# Designing a nanobody against a bacterial nucleotidyltransferase domain protein

Our target is a bacterial polymerase beta nucleotidyltransferase domain-containing protein: MNYIADKIKHELGKRNIPVLKLILFGSRARGDERADSDWDILAVTGRTVEWKEKREIWFELSSALSEQGLSVDIMIKSDEEFSRDSSDKGKVSYYSCKEGVML

Our starting binder is this nanobody: QVQLVESGGGLVQAGGSLRLSCAASGSGLRIYMMGWYRQAPGKQRELVAAISRDGETYYADSVKGRFTISRDNAKNTVYLQMNSLKPGDTAVYYCNLLAKVGGRLRAYWGQGTQVTVSS

Structure prediction before any mutation:
């Protein structure tokens, strides 16, 4: 857990992206995960992260964590996007608010 | 093995519309992003539109207001509605998928579909 959070903060910090919250959601937050379940993480950021930059972050983090045997699914939303989406049942923000565990 | 089935390209007159589809399949496939790139002769491949797992969209400036990306998560399918087409939209359009199979995030590409816009 701390290792994953530290890696995410490090990668976003290199890019000057303020991390306001890291939220674990999904099966591992609910406690009904399989051993091979992903770690579902929402990073709530202090600025909008453009699509190309999100893609780069996803590739770098997924590759680095996979080499350590960790399968992590990282979603990135600005604070504004997170607040806007929190009431929409079709959005990750809704489920992270409902079941999330702050890291 | 990931498979991408693209459809919907063709020849259309300027001002016309086309709808591209790309259906993704594969055992253990987990899709993070779907999108469309295009490449005109003599130019670099460029991102046209993308949509994230929970529906956030991106559009290149050249297509904003004319193109709409959408997805059907139940079918693992992405659509690109292309309206008000211009000759400058002529290109091969490639479906692109950022997805995991077996724990590694990878990019997967379709074979491409030709879109030709005549004046």
């Amino acid at each position: 857990m701390n290792y994953i959070a530290d890696k995410i903060k490090h990668e976003l910090g290199k890019r000057n992206i303020p991390v306001l919250k890291l939220i674990l959601f999904g099966s591992r937050a609910r406690g009904d995960e399989r051993a091979d379940s992903d770690w579902d993480i929402l990073a709530v950021t202090g600025r909008t992260v453009e699509w190309k930059e999100k893609r780069e972050i996803w590739f770098e983090l997924s590759s680095a964590l996979s080499e350590q045997g960790l399968s992590v699914d990282i979603m990135i939303k600005s604070d504004e996007e997170f607040s806007r989406d929190s009431s929409d049942k079709g959005k990750v923000s809704y489920y992270s608010c409902k079941e999330g565990v702050m890291l | 093995q990931v498979q991408l089935v693209e459809s919907g390209g063709g020849l259309v007159q300027a001002g016309g519309s086309l709808r591209l589809s790309c259906a993704a399949s594969g055992s253990g496939l987990r899709i993070y992003m779907m999108g469309w790139y295009r490449q005109a002769p003599g130019k670099q491949r460029e991102l046209v539109a993308a949509i994230s797992r929970d529906g956030e969209t991106y559009y290149a400036d050249s297509v904003k207001g004319r193109f709409t990306i959408s997805r059907d998560n139940a079918k693992n399918t992405v659509y690109l509605q292309m309206n008000s087409l211009k000759p400058g939209d002529t290109a091969v359009y490639y479906c692109n998928l950022l997805a995991k199979v077996g724990g590694r995030l990878r990019a997967y590409w379709g074979q491409g579909t030709q879109v030709t816009v005549s004046s």

Let's look at the site. One target helix presents W51, R55, W58, F59 and S62. Nearby lie the acidic D38, D40 and D73, and a patch formed by M75, K77, K91 and V92. Residues are numbered sequentially along each chain, not by an antibody scheme. Every structure and binding outcome here is predicted, and none is measured.

1. We begin with Y32I in the binder's CDR1, where the tyrosine rests against target D73. Predicted binding is about the same. Isoleucine only grazes D73, while binder K100 gains a salt bridge to it, perhaps compensating. We keep the starting design.

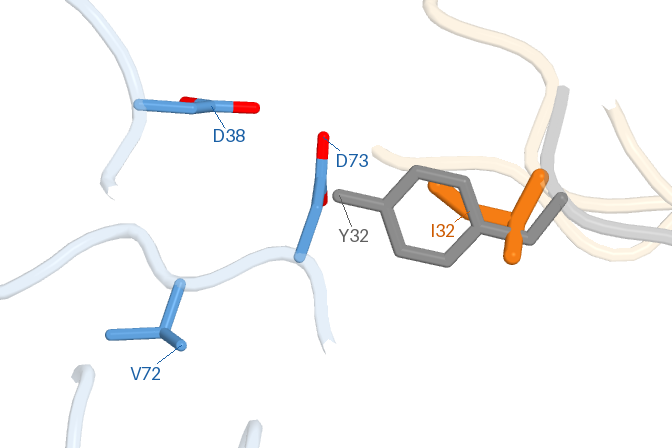
Y32I near target D38, V72 and D73, with the old side chain gray, the new one orange and target residues blue. In every panel, a dashed line is a polar contact in that particular model; the discussion ignores those that don't recur across predictions.

2. Next come M33D in CDR1 and E56D in CDR2. The methionine packs against target W51 and W58; the glutamate pairs with target K54 and K77 but sits near the acidic E81 and D85. The result is a predicted gain. Binder D33 keeps the W51 contact, and D56 pairs with target K77 and K91, clear of E81. Reduced repulsion may help, though we cannot separate the replacements. This becomes the best design so far.

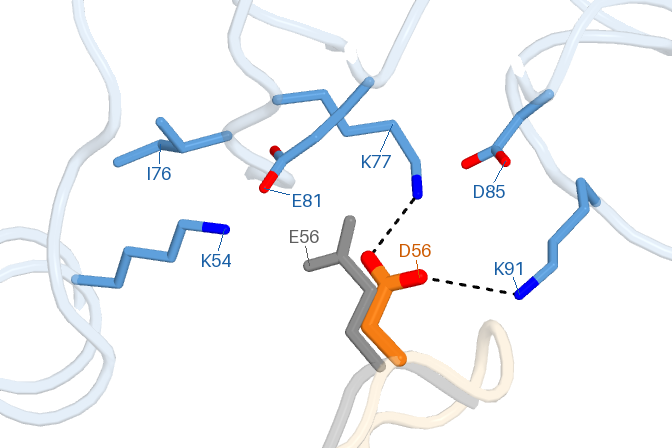
E56D among target K54, K77, E81, D85 and K91.

3. This candidate combines Y32F with A107W in CDR3. The tyrosine now touches target W58 and hydrogen-bonds to D73, while the alanine skims target R55 and F59. It is a poorer predicted binder. Phenylalanine keeps the packing without the hydrogen bond, and tryptophan settles against R55 and F59. The missing hydroxyl or the added bulk could be responsible, and we keep neither replacement.

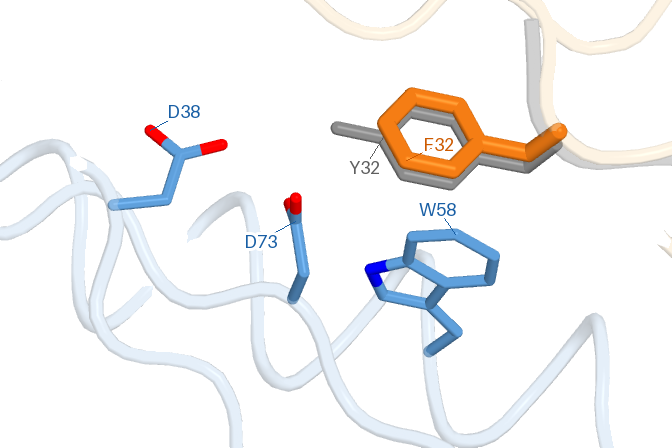
Y32F beside target D38, W58 and D73.

4. Now consider K100R in CDR3. The lysine forms a salt bridge with target D73 and hydrogen bonds with S71 and the V72 backbone. The prediction hardly moves. Arginine keeps the D73 and V72 interactions and trades S71 for S62, so either long, positive side chain seems to serve. Lysine stays.

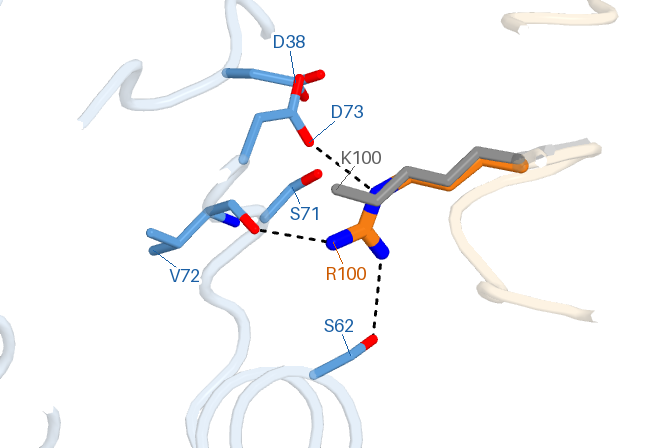
K100R with target S62, S71, V72 and D73.

5. At the same position, K100H replaces the lysine that links target S71, V72 and D73. We see a predicted loss. Histidine makes only glancing contact with target S62, S71 and V72, and the salt bridge disappears. It is probably too short and too weakly charged for the job, and we leave it behind.

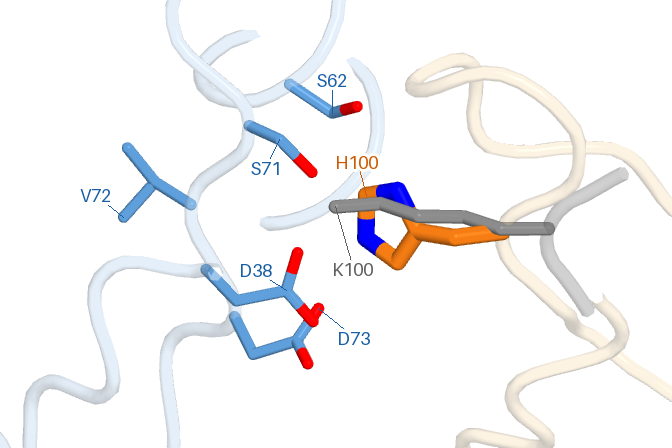
K100H with target S62, S71, V72 and D73.

6. Take R53P in CDR2 with L98W in CDR3. The arginine pairs with target D73 and touches M75; the leucine lies against target R55, W58 and F59. This candidate is a far poorer predicted binder. Proline gives up the salt bridge and may strain the loop. Tryptophan keeps the leucine's partners, but binder L105 loses target F59 and S62, which suggests crowding. Both replacements are dropped.

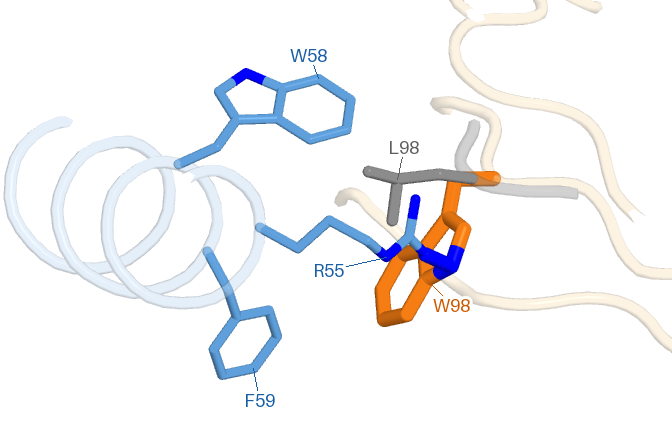
L98W against target R55, W58 and F59.

7. L105A shortens a CDR3 side chain that lies on target W58, F59 and S62. Here we get a predicted gain. Alanine still touches both aromatic rings, and new salt bridges join binder D33 to target R55 and binder R53 to target D40, although binder Y32 loses target D73. The smaller residue plausibly lets the nanobody sit more favorably against the helix. This is now the best design so far.

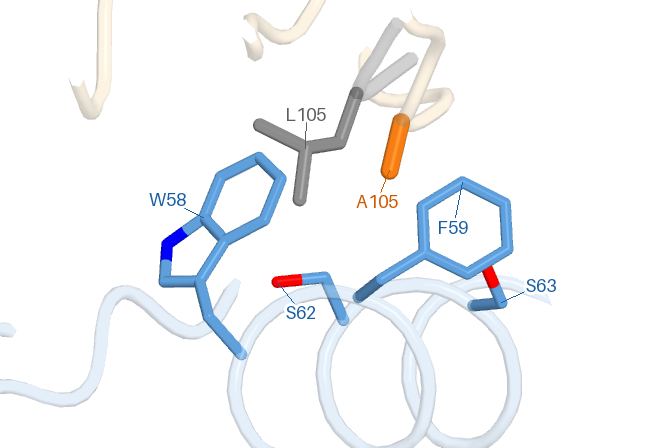
L105A beside target W58, F59, S62 and S63.

8. The next candidate carries D33E, A50I, N96T and L98S. Binder D33 pairs with target R55 and, like binder A50, touches target W51. In CDR3, N96 hydrogen-bonds to target R55, and L98 packs against R55 and W58. Predicted binding stays roughly level. Glutamate preserves the salt bridge, isoleucine stays on W51, threonine has no lasting contact, and serine touches target F59. These positions seem tolerant, though effects could cancel. Nothing is carried forward.

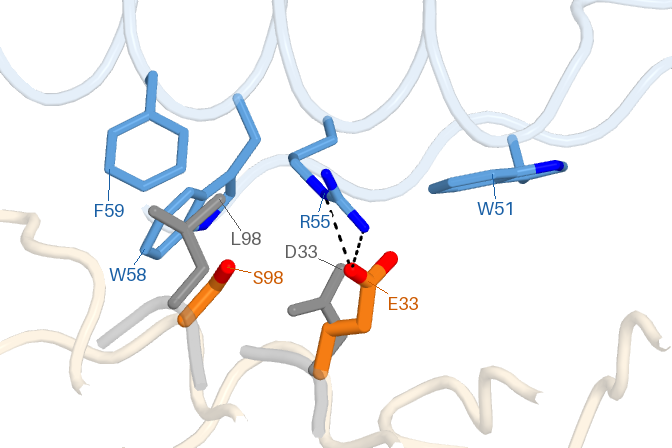
L98S and D33E near target W51, R55, W58 and F59.

9. L98M alone replaces that leucine against target R55 and W58. There is little predicted change. Methionine keeps both contacts and reaches target F59, so a flexible hydrophobic chain apparently fits without offering an advantage. We retain leucine.

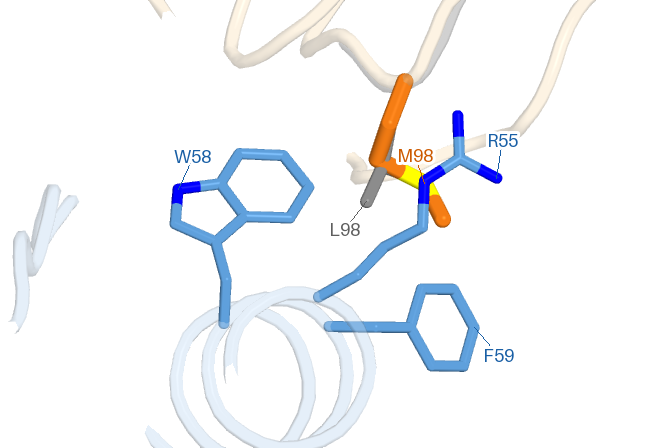
L98M against target R55, W58 and F59.

10. Now we combine Y32W, R53Y, D56N and L97Y. Binder Y32 lies on target R55 and W58, and binder L97 brushes R55. Binder R53 pairs with target D40 and D73, and D56 with target K77 and K91. The outcome is a predicted loss. Tryptophan spreads over target W58, D73, I74 and M75, tyrosine 53 keeps only M75, asparagine hydrogen-bonds to target D85 and K91, and tyrosine 97 finds no stable partner. The salt bridges from binder positions 53 and 56 vanish, as does that from D33, which may outweigh the new packing. We set this candidate aside.

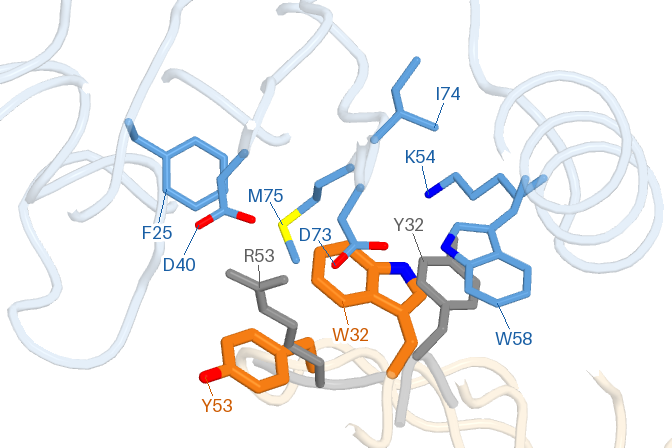
Y32W and R53Y near target D40, W58, D73, I74 and M75.

11. Next are R30K in CDR1 and G55E in CDR2. The arginine pairs with target D38, and the glycine just brushes target K91. Predicted binding is essentially unchanged. Lysine reaches target D38, D40 and D73, while glutamate stays marginal to K91. Retaining the positive charge at position 30 may be enough. Neither replacement is adopted.

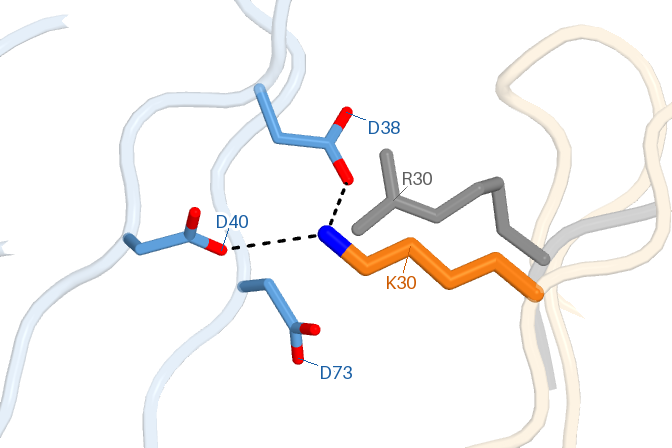
R30K facing target D38, D40 and D73.

12. This candidate brings together G28I, Y58K, K100R and A107D. Binder G28 and A107 have no persistent target contact, binder Y58 rests on target W51, and binder K100 engages target W58, S71 and V72. It is a better predicted binder. Aspartate 107 forms a salt bridge with target R55. Arginine 100 pairs with target D38 and hydrogen-bonds to S62 and the V72 backbone, while binder R30 gains target D40. Lysine 58 stays on W51, and isoleucine 28 remains uninvolved. Better charge pairing is a reasonable explanation, but no single replacement can claim the credit. The whole set enters the best design so far.

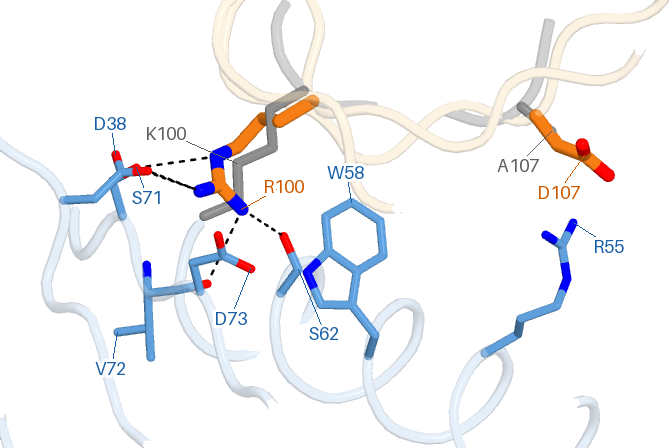
K100R and A107D with target D38, R55, S62 and V72.

13. In CDR3, L98V and A105W replace the leucine on target R55 and W58 and the alanine on target W58 and F59. We find a large predicted loss. Valine keeps only R55, and tryptophan extends to target R55 and E56. The nanobody shifts, and binder R30 loses its salt bridges to target D40 and D73. Bulk at 105 is a plausible cause, given the earlier alanine result, though valine may contribute. We discard both.

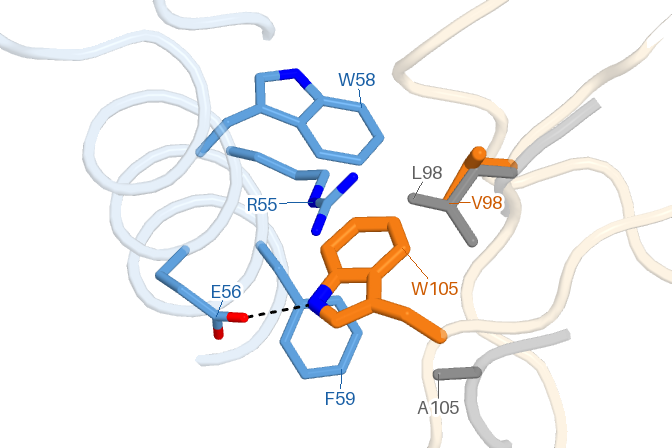
A105W and L98V near target R55, E56, W58 and F59, with the old binder laid onto the new pose.

14. Consider I51V in CDR2 with R100G. The isoleucine scarcely meets target W51, whereas the arginine links target D38, S62 and V72. This is a much poorer predicted binder. Valine has no lasting contact, and glycine makes only a backbone hydrogen bond to target W58. The binder moves, and its R30 lets go of target D38 and D40. Losing the arginine likely matters most, in line with the histidine result, though it is not isolated here. Neither is kept.

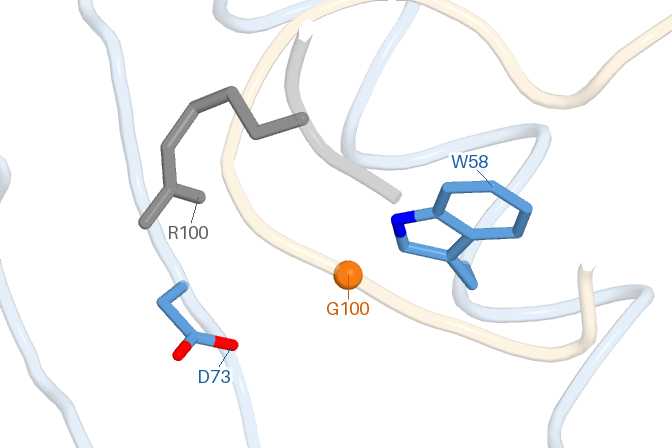
R100G near target W58 and D73, with the old binder laid onto the new pose.

15. Now take R30N, D33N, D54W and K58Y. Binder R30 pairs with target D38, D40 and D73, and binder D33 with target R55. Binder D54 nestles among target M75, K91 and V92 and pairs with K77, while binder K58 touches target W51. The predicted loss is large. Asparagine 30 only skims D38, asparagine 33 and tyrosine 58 rest on W51, and tryptophan contacts target F25, M75 and V92. Salt bridges vanish across the site, along with the hydrogen bonds at position 54, and packing apparently cannot compensate. The best design so far stands.

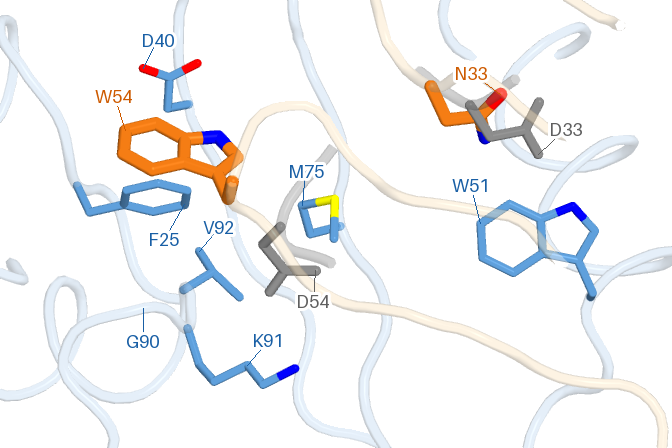
D54W and D33N near target F25, W51, M75, K91 and V92.

16. D33A replaces the CDR1 aspartate that touches target W51 and pairs with R55. This candidate is a poorer predicted binder. Alanine retains W51, but the salt bridge goes, and binder Y32 and N96 also lose target R55. The acid seems to help organize the contacts around that arginine, so aspartate stays.

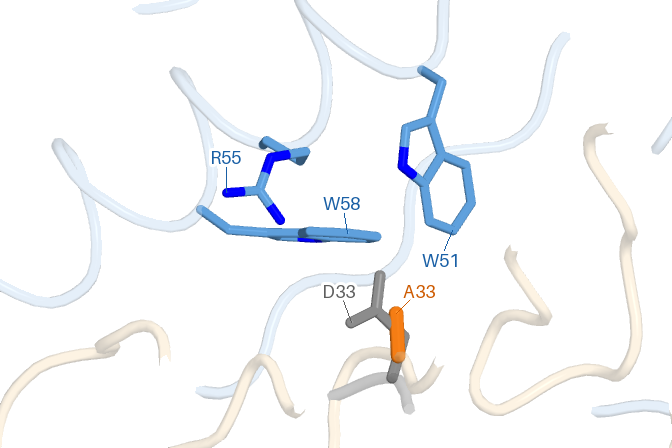
D33A beside target W51, R55 and W58.

The best design overall is candidate 12, which carries G28I, M33D, E56D, Y58K, K100R, L105A and A107D. It is a far better predicted binder than the start, with moderate confidence in its modelled interface.

Here is its sequence: QVQLVESGGGLVQAGGSLRLSCAASGSILRIYDMGWYRQAPGKQRELVAAISRDGDTKYADSVKGRFTISRDNAKNTVYLQMNSLKPGDTAVYYCNLLARVGGRARDYWGQGTQVTVSS

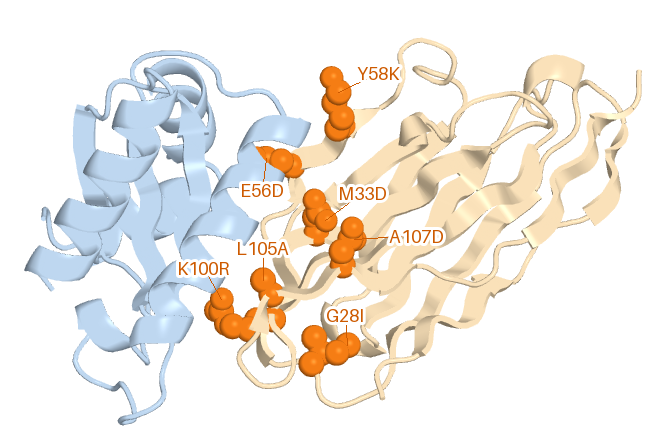
The final complex, with the target pale blue, the binder pale orange and side chains that differ from the start as orange spheres.

So what does this target want? The predictions favor matched charges around a snugly packed helix. Positive side chains at binder positions 30, 53 and 100 face target D38, D40 and D73, with lysine or arginine serving at 30 and 100. Acids at binder positions 33 and 107 meet target R55, and aspartates at 54 and 56 engage the target's K77 and K91 patch. Single replacements support the charges at 33 and 100; the others rest on combined changes.

Against target W58 and F59, the predictions favor alanine at binder position 105 and accept leucine or methionine at 98. They argue against shortening position 100 or trading salt bridges for extra packing. Be wary, too, of tryptophan at 98, 105 or 107: each appears, alongside another replacement, in a poorer predicted binder.